Fitting a helical minibinder to BspR

How does a small protein grip a surface that mixes oil and charge? This site on BspR, the Bsa-specific regulator from Caballeronia glebae, has hydrophobic helix faces bordered by acidic and basic side chains. A binder must cover the former without stranding the latter away from water. Every structure and outcome here is computed, not measured.

Target: MGYASSITRIYIKAGTLKARLSFGETISPVVETIRTILARGVATGEFRRDVDALDFYVTLVGMGYYIVSGRFTLQEFLRRNYMDERALESISAMHVDMLLAYLRPPTGPTVAS

Starting 80-residue binder: MILKVFYRQVKRLFKKIKEFSPANQIDLLKIMIIIIKAAIADDDDEDDKKKLKKFLKALQEAAKKGDKKSIKKVEKILKN

Mutated residues always belong to the binder, and the partners they touch belong to the target.

1. Problem: What follows from Glu19→Trp, Asn24→Gln and Ile34→Gln? Glu19 pairs with Arg104, Asn24 hydrogen-bonds to Thr44 and Glu46, and Ile34 lies against Val30, Thr33, Tyr57 and the target's own Ile34. Solution: A large predicted loss, with no reliable binding pose. Putting an amide into the hydrophobic patch around position 34 may contribute.

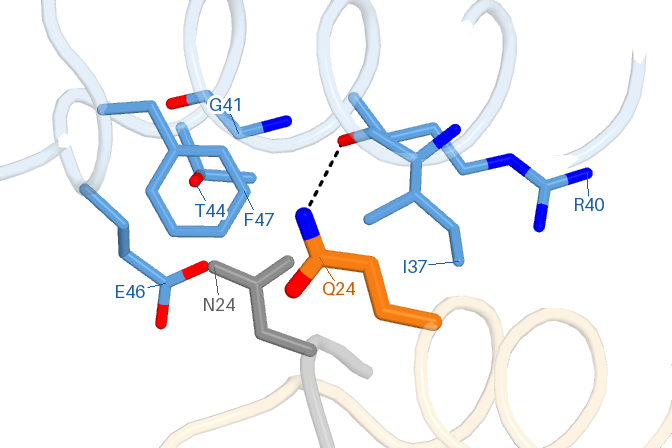
Asn24→Gln near target Thr44 and Glu46, with the old side chain gray, the new one orange and target residues blue. In every panel, a dashed line is a polar contact in that particular model; the discussion ignores those that don't recur across predictions.

2. Problem: How do Leu13→Pro, Glu19→Arg and Lys30→Tyr fare? In the first helix, Leu13 covers Val96 and Leu100, and Glu19 pairs with Arg104; in the second, Lys30 sits near the like-charged Arg40. Solution: The variant is expected to be a much weaker binder, and its placement is uncertain. Proline may disrupt the helix, while Arg19 could repel Arg104.

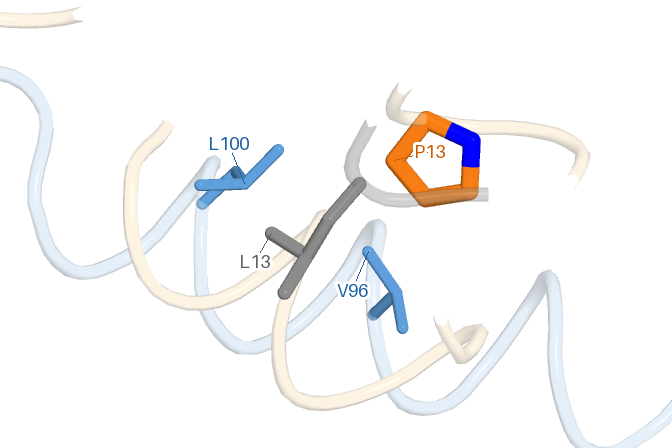
Leu13→Pro, laid onto the earlier design's pose, near target Val96 and Leu100.

3. Problem: What about Leu13→Val, Phe20→Lys and Asn24→Ser? Leu13 and the loop residue Phe20 share Leu100, Phe20 also touches Phe47, and Asn24 bonds to Thr44 and Glu46. Solution: A predicted loss. Val13 reaches only Val96, Ser24 keeps only Glu46, and Lys20 brings positive charge near Arg104. Uncovering Leu100 probably hurts.

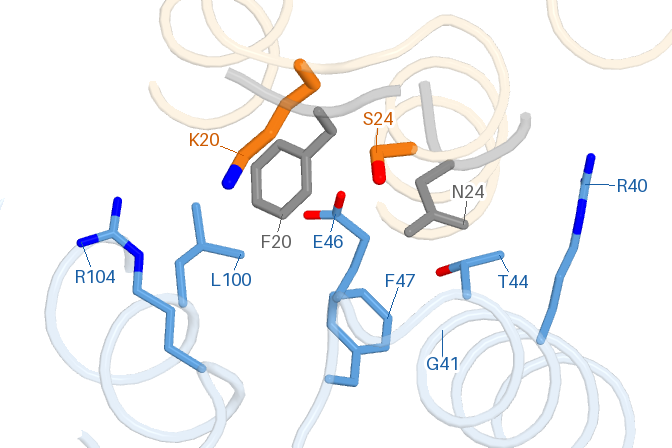
Asn24→Ser and Phe20→Lys near target Glu46, Phe47, Leu100 and Arg104.

4. Problem: What do Val5→Leu, Leu13→Ser and Asp27→Arg do? Val5 nestles against Gly64, Ile67 and Leu88, Leu13 covers Val96 and Leu100, and Asp27 forms a salt bridge with Arg40. Solution: Predicted binding falls sharply, leaving no dependable pose. Serine offers little hydrophobic surface, and Arg27 would likely turn attraction into repulsion.

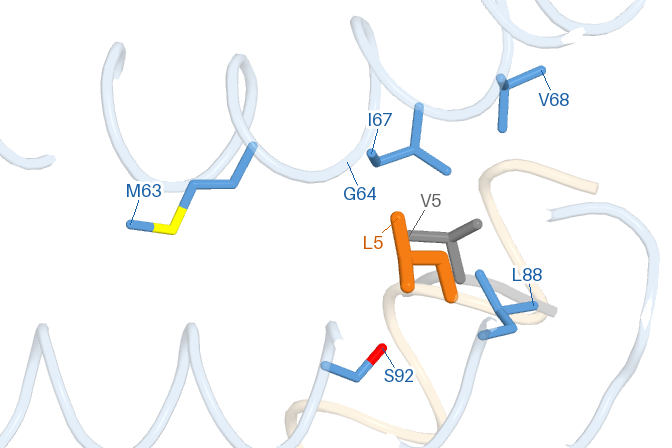
Val5→Leu near target Gly64, Ile67 and Leu88.

5. Problem: What happens with Lys4→Ile and Glu19→Gln? The old residues form salt bridges with Glu85 and Arg104, respectively. Solution: Predicted binding is about unchanged, so the starting sequence remains the working design. Ile4 rests on Leu88 and Gln19 hydrogen-bonds to Arg104, perhaps compensating for the charge pairs.

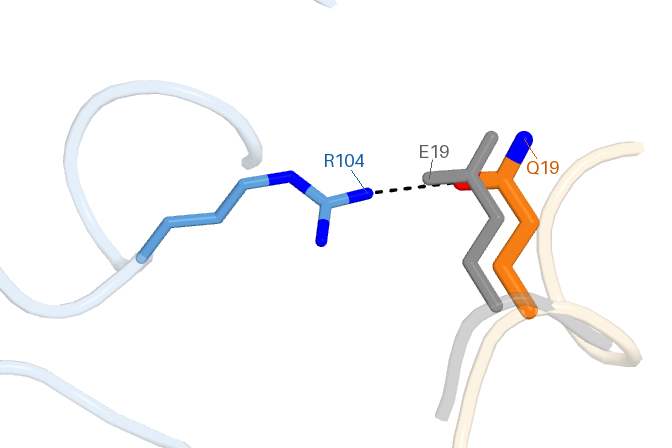
Glu19→Gln beside target Arg104.

6. Problem: Where do Arg8→Lys, Asp27→Phe and Ile34→Ala lead? Arg8 pairs with Glu85 and Glu89, Asp27 pairs with Arg40, and binder Ile34 fills the patch around Val30 and Tyr57. Solution: To a large predicted loss. Lys8 keeps only the Glu85 bridge, Phe27 touches Arg40 without balancing its charge, and Ala34 reaches only Val30. The costs plausibly add up.

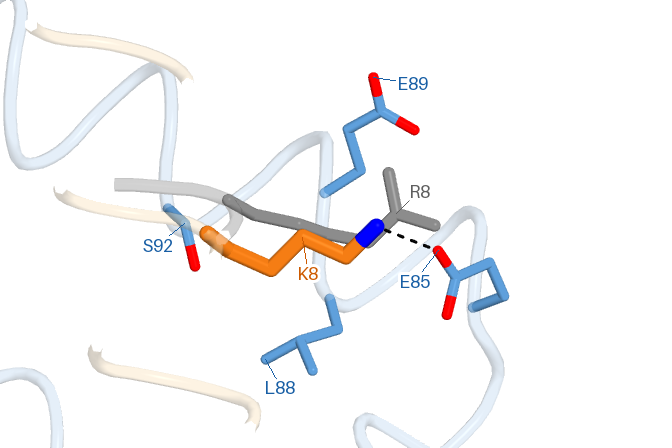
Arg8→Lys near target Glu85, Leu88 and Glu89.

7. Problem: What comes of Leu13→Pro with Phe20→Tyr? Both old residues touch Leu100, with Leu13 also on Val96 and Phe20 on Phe47. Solution: A far weaker binder is expected, with no trustworthy pose. Proline, which lacks the backbone NH a helix needs, is again a suspect, though tyrosine's effect cannot be separated.

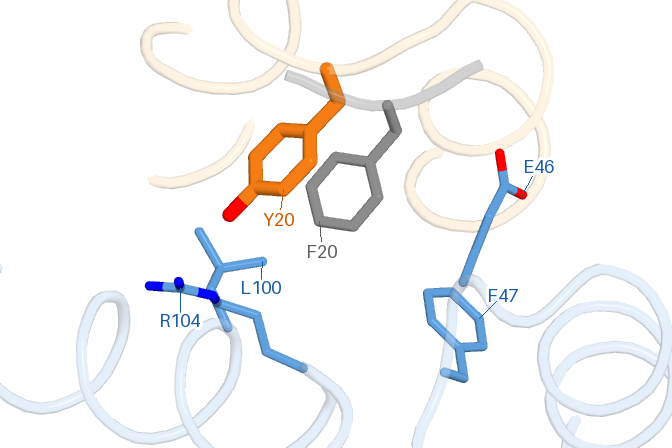
Phe20→Tyr near target Phe47 and Leu100.

8. Problem: How do Arg12→Asn and Asp27→Tyr compare? Arg12 lies across Ala93 and Val96 and pairs with Asp97, while Asp27 pairs with Arg40. Solution: They give a predicted loss. Asn12 keeps the packing and hydrogen-bonds to Glu89; Tyr27 lies against Ile37, Arg40 and Gly41. These contacts apparently do not repay the missing salt bridges.

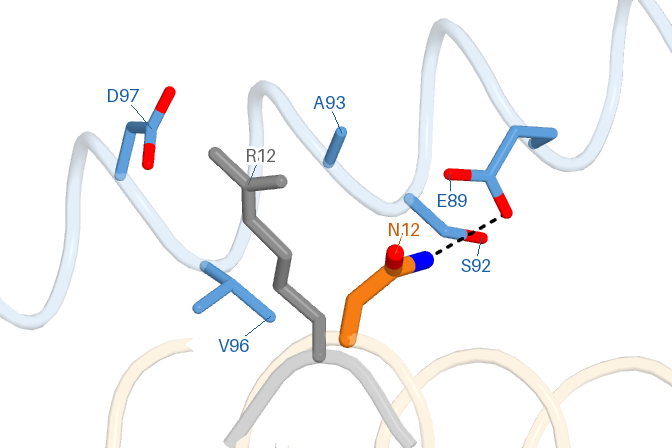
Arg12→Asn near target Glu89, Ala93, Val96 and Asp97.

9. Problem: What results from Lys4→Tyr, Lys16→Tyr and Glu19→Asp? These first-helix residues pair with Glu85, Asp97 and Arg104, respectively. Solution: The predicted loss is large, and the complex cannot be modelled confidently. Tyrosines cannot supply the positive charges, and the shorter aspartate may fall short of Arg104.

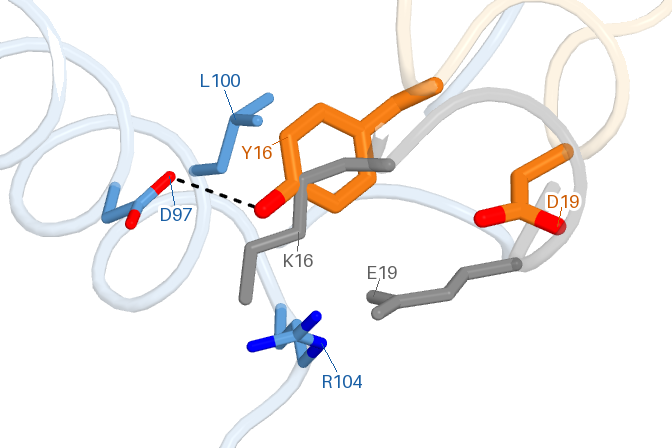
Lys16→Tyr and Glu19→Asp near target Asp97, Leu100 and Arg104.

10. Problem: What about Leu13→Val, Lys16→Met and Ser21→Asn? Leu13 and Lys16 both touch Leu100, Lys16 pairs with Asp97, and Ser21 hydrogen-bonds to Glu46. Solution: This is expected to be a weaker binder. Asn21 still bonds to Glu46, but Met16 keeps Leu100 while giving up Asp97. Val13 again misses Leu100, suggesting it is too short.

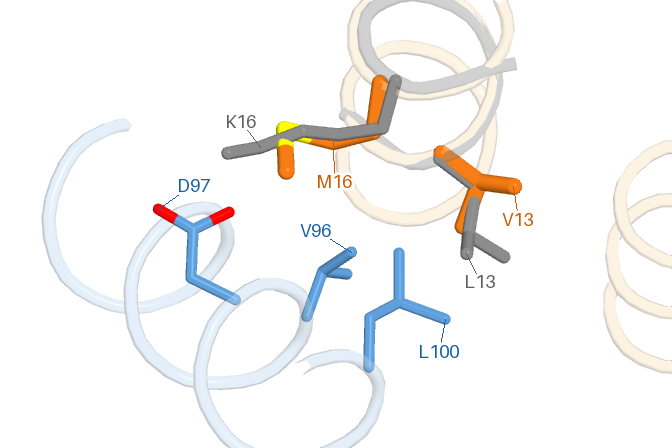
Lys16→Met and Leu13→Val near target Val96, Asp97 and Leu100.

11. Problem: How does the second helix take Asn24→Asp, Asp27→Glu and Ala38→Asp? Asn24 bonds to Thr44 and Glu46, Asp27 pairs with Arg40, and Ala38 grazes Tyr65. Solution: With a steep predicted loss and no settled pose. Asp24 could repel Glu46, and Asp38 may be costly to pull out of water.

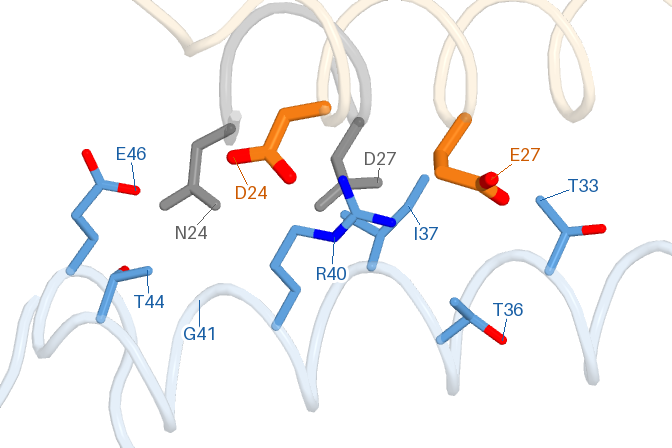
Asn24→Asp and Asp27→Glu near target Arg40, Thr44 and Glu46.

12. Problem: What follows from Arg12→Gln and Asn24→Tyr? Arg12 touches Ala93 and Val96 and pairs with Asp97; Asn24 bonds to Thr44 and Glu46. Solution: A predicted gain, making this the working design. Gln12 packs along Ser92, Ala93 and Val96, and Tyr24 lies against Glu46 and Phe47. Packing may outweigh the lost polar contacts, though neither mutation can be credited alone.

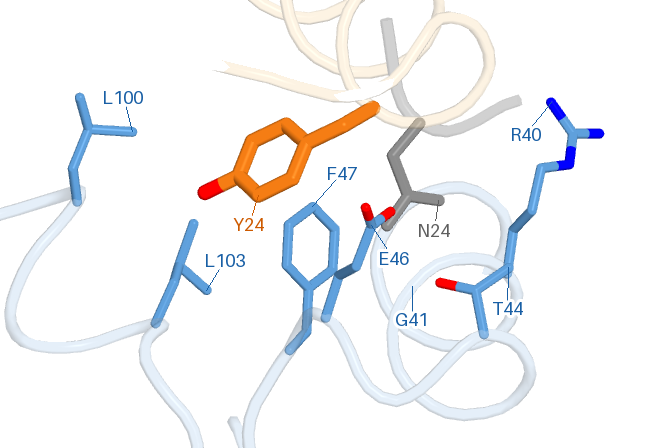
Asn24→Tyr near target Thr44, Glu46 and Phe47.

13. Problem: What do Arg8→Thr, Lys16→Gln and Tyr24→Thr do? Arg8 now pairs with Glu85, Lys16 pairs with Asp97, and Tyr24 rests on Glu46 and Phe47. Solution: A stronger binder is expected, and all three carry forward. Thr8 keeps packing against Leu88 and Glu89, Gln16 hydrogen-bonds to Asp97, and Thr24 adds a hydrogen bond to Glu46 while retaining Phe47. Binder Phe20 also regains Phe47, which it lost in trial 12, perhaps because threonine leaves it room.

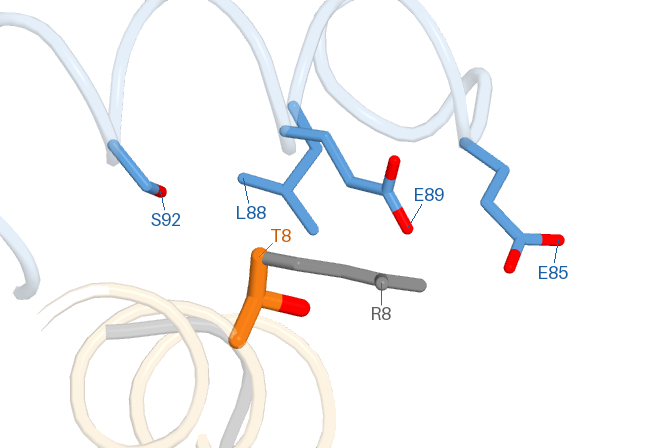
Arg8→Thr near target Glu85, Leu88 and Glu89.

14. Problem: How do Met1→Pro, Gln9→Leu and Asp42→Asn fare? Met1 brushes Val68, Arg71 and Met83, Gln9 hydrogen-bonds to the backbone of Leu60, and Asp42 now has no steady partner. Solution: Together they bring a predicted gain and join the working design. Pro1, ahead of the helix, settles on Val68 and Arg71, and Asn42 rests on Tyr65. Leu9 may suit its largely hydrophobic surroundings, but it only grazes Leu60, Val96 and their neighbours.

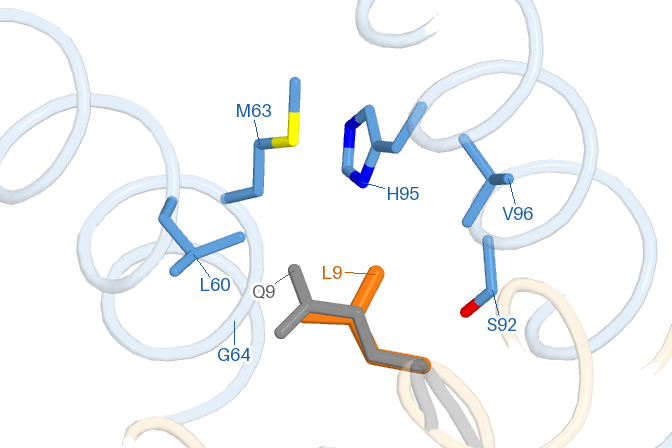
Gln9→Leu near target Leu60, Gly64, His95 and Val96.

15. Problem: What happens with Val5→Ala, Asp27→Asn and Ala38→Glu? Val5 sits among Gly64, Ile67, Val68, Met83 and Leu88, Asp27 pairs with Arg40, and Ala38 touches Val61. Solution: A predicted loss, although Glu38 hydrogen-bonds to Tyr57 and Tyr65. Ala5 hardly reaches its pocket and Asn27 forms no salt bridge, and either could be responsible.

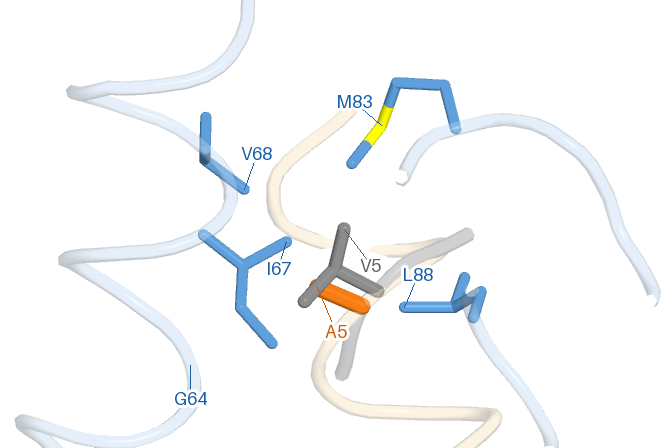
Val5→Ala near target Gly64, Ile67, Val68, Met83 and Leu88.

16. Problem: What comes of Phe6→Leu and Phe20→Ala? Phe6 lies over Val61, Gly64 and Tyr65, while Phe20 spans Glu46, Phe47, Leu100 and Arg104. Solution: A much weaker binder is expected. Neither replacement holds a steady contact, suggesting that one or both sites need the reach of a ring.

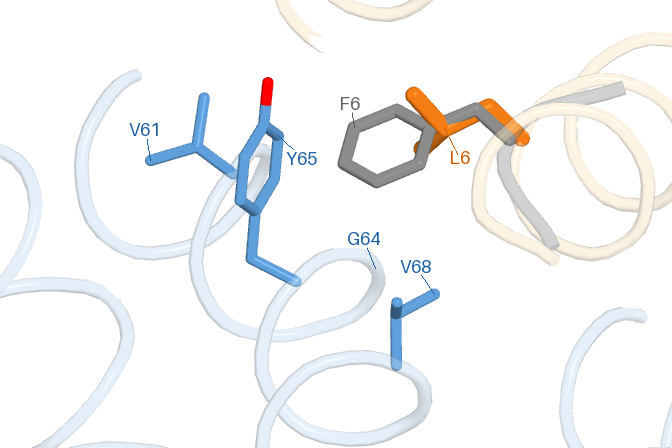
Phe6→Leu near target Val61, Gly64 and Tyr65.

17. Problem: What about Leu13→Met, Asp27→Leu and Ile31→Met? Leu13 covers Val96 and Leu100, Asp27 pairs with Arg40, and Ile31 touches Ile37 and Leu60. Solution: The result is a predicted loss. Leu27 and Met31 both reach Phe47, but binder Phe20 loses it, Met13 misses Leu100, and the Arg40 bridge disappears. The new hydrophobic contacts seem to come at the expense of more useful ones.

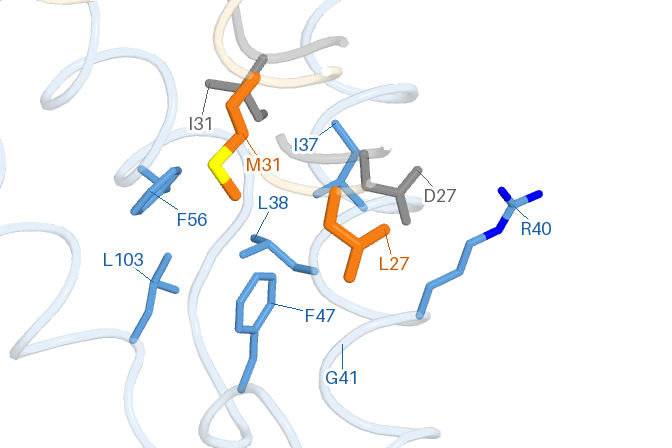
Ile31→Met and Asp27→Leu near target Ile37, Arg40, Phe47 and Phe56.

18. Problem: Where do Gln12→Lys, Ala23→Leu and Ile31→Ala lead? Gln12 lies along Ser92, Ala93 and Val96, Ala23 has no steady partner, and Ile31 touches Ile37 and Leu60. Solution: To a predicted loss. Lys12 adds a salt bridge with Glu89, and Leu23 finds no partner. Ala31 only skims Ile37 and binder Ile34 slips off Tyr57, so looser second-helix packing is a likely cause.

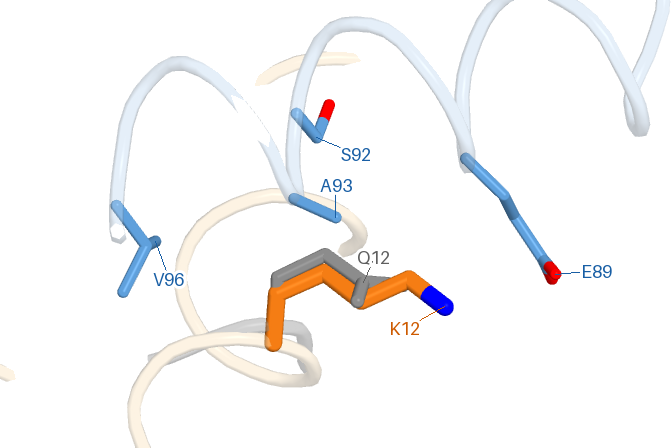
Gln12→Lys near target Glu89, Ser92, Ala93 and Val96.

The best design comes from trial 14 and carries Met1→Pro, Arg8→Thr, Gln9→Leu, Arg12→Gln, Lys16→Gln, Asn24→Thr and Asp42→Asn. Its interface is confidently modelled, and it is expected to be a much stronger binder than the start.

Final sequence: PILKVFYTLVKQLFKQIKEFSPATQIDLLKIMIIIIKAAIANDDDEDDKKKLKKFLKALQEAAKKGDKKSIKKVEKILKN

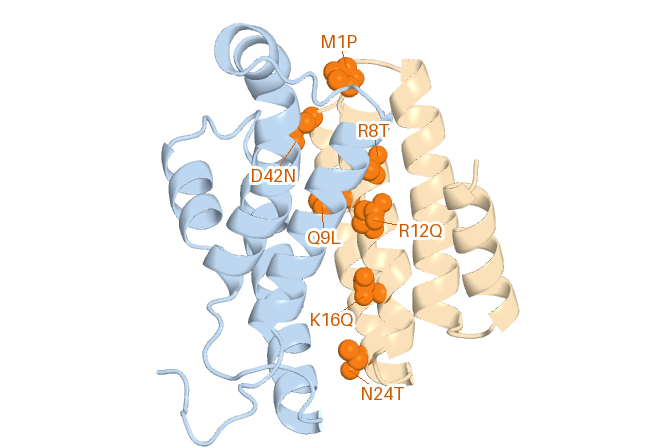
The final complex, with the target pale blue, the binder pale orange and side chains that differ from the start as orange spheres.

So what does BspR want? Every trial combines mutations, so lessons about single positions are inferences. The predictions favor a well-filled hydrophobic core: binder Val5 against target Ile67 and Leu88, Phe6 over Gly64 and Tyr65, Leu13 across Val96 and Leu100, and Phe20 against Phe47 and Leu100. On the second helix, they favor keeping Ile31 on target Ile37 and Leu60, and binder Ile34 on Val30 and Tyr57.

Around that core, they favor binder Asp27 opposite target Arg40, hydrogen bonds from Ser21 and Thr24 to Glu46, and neutral polar side chains at binder positions 8, 12 and 16, where the original salt bridges appear dispensable. They argue against proline within the first helix, shrinking core side chains, acids at binder position 38, and new charges facing like charges on the target.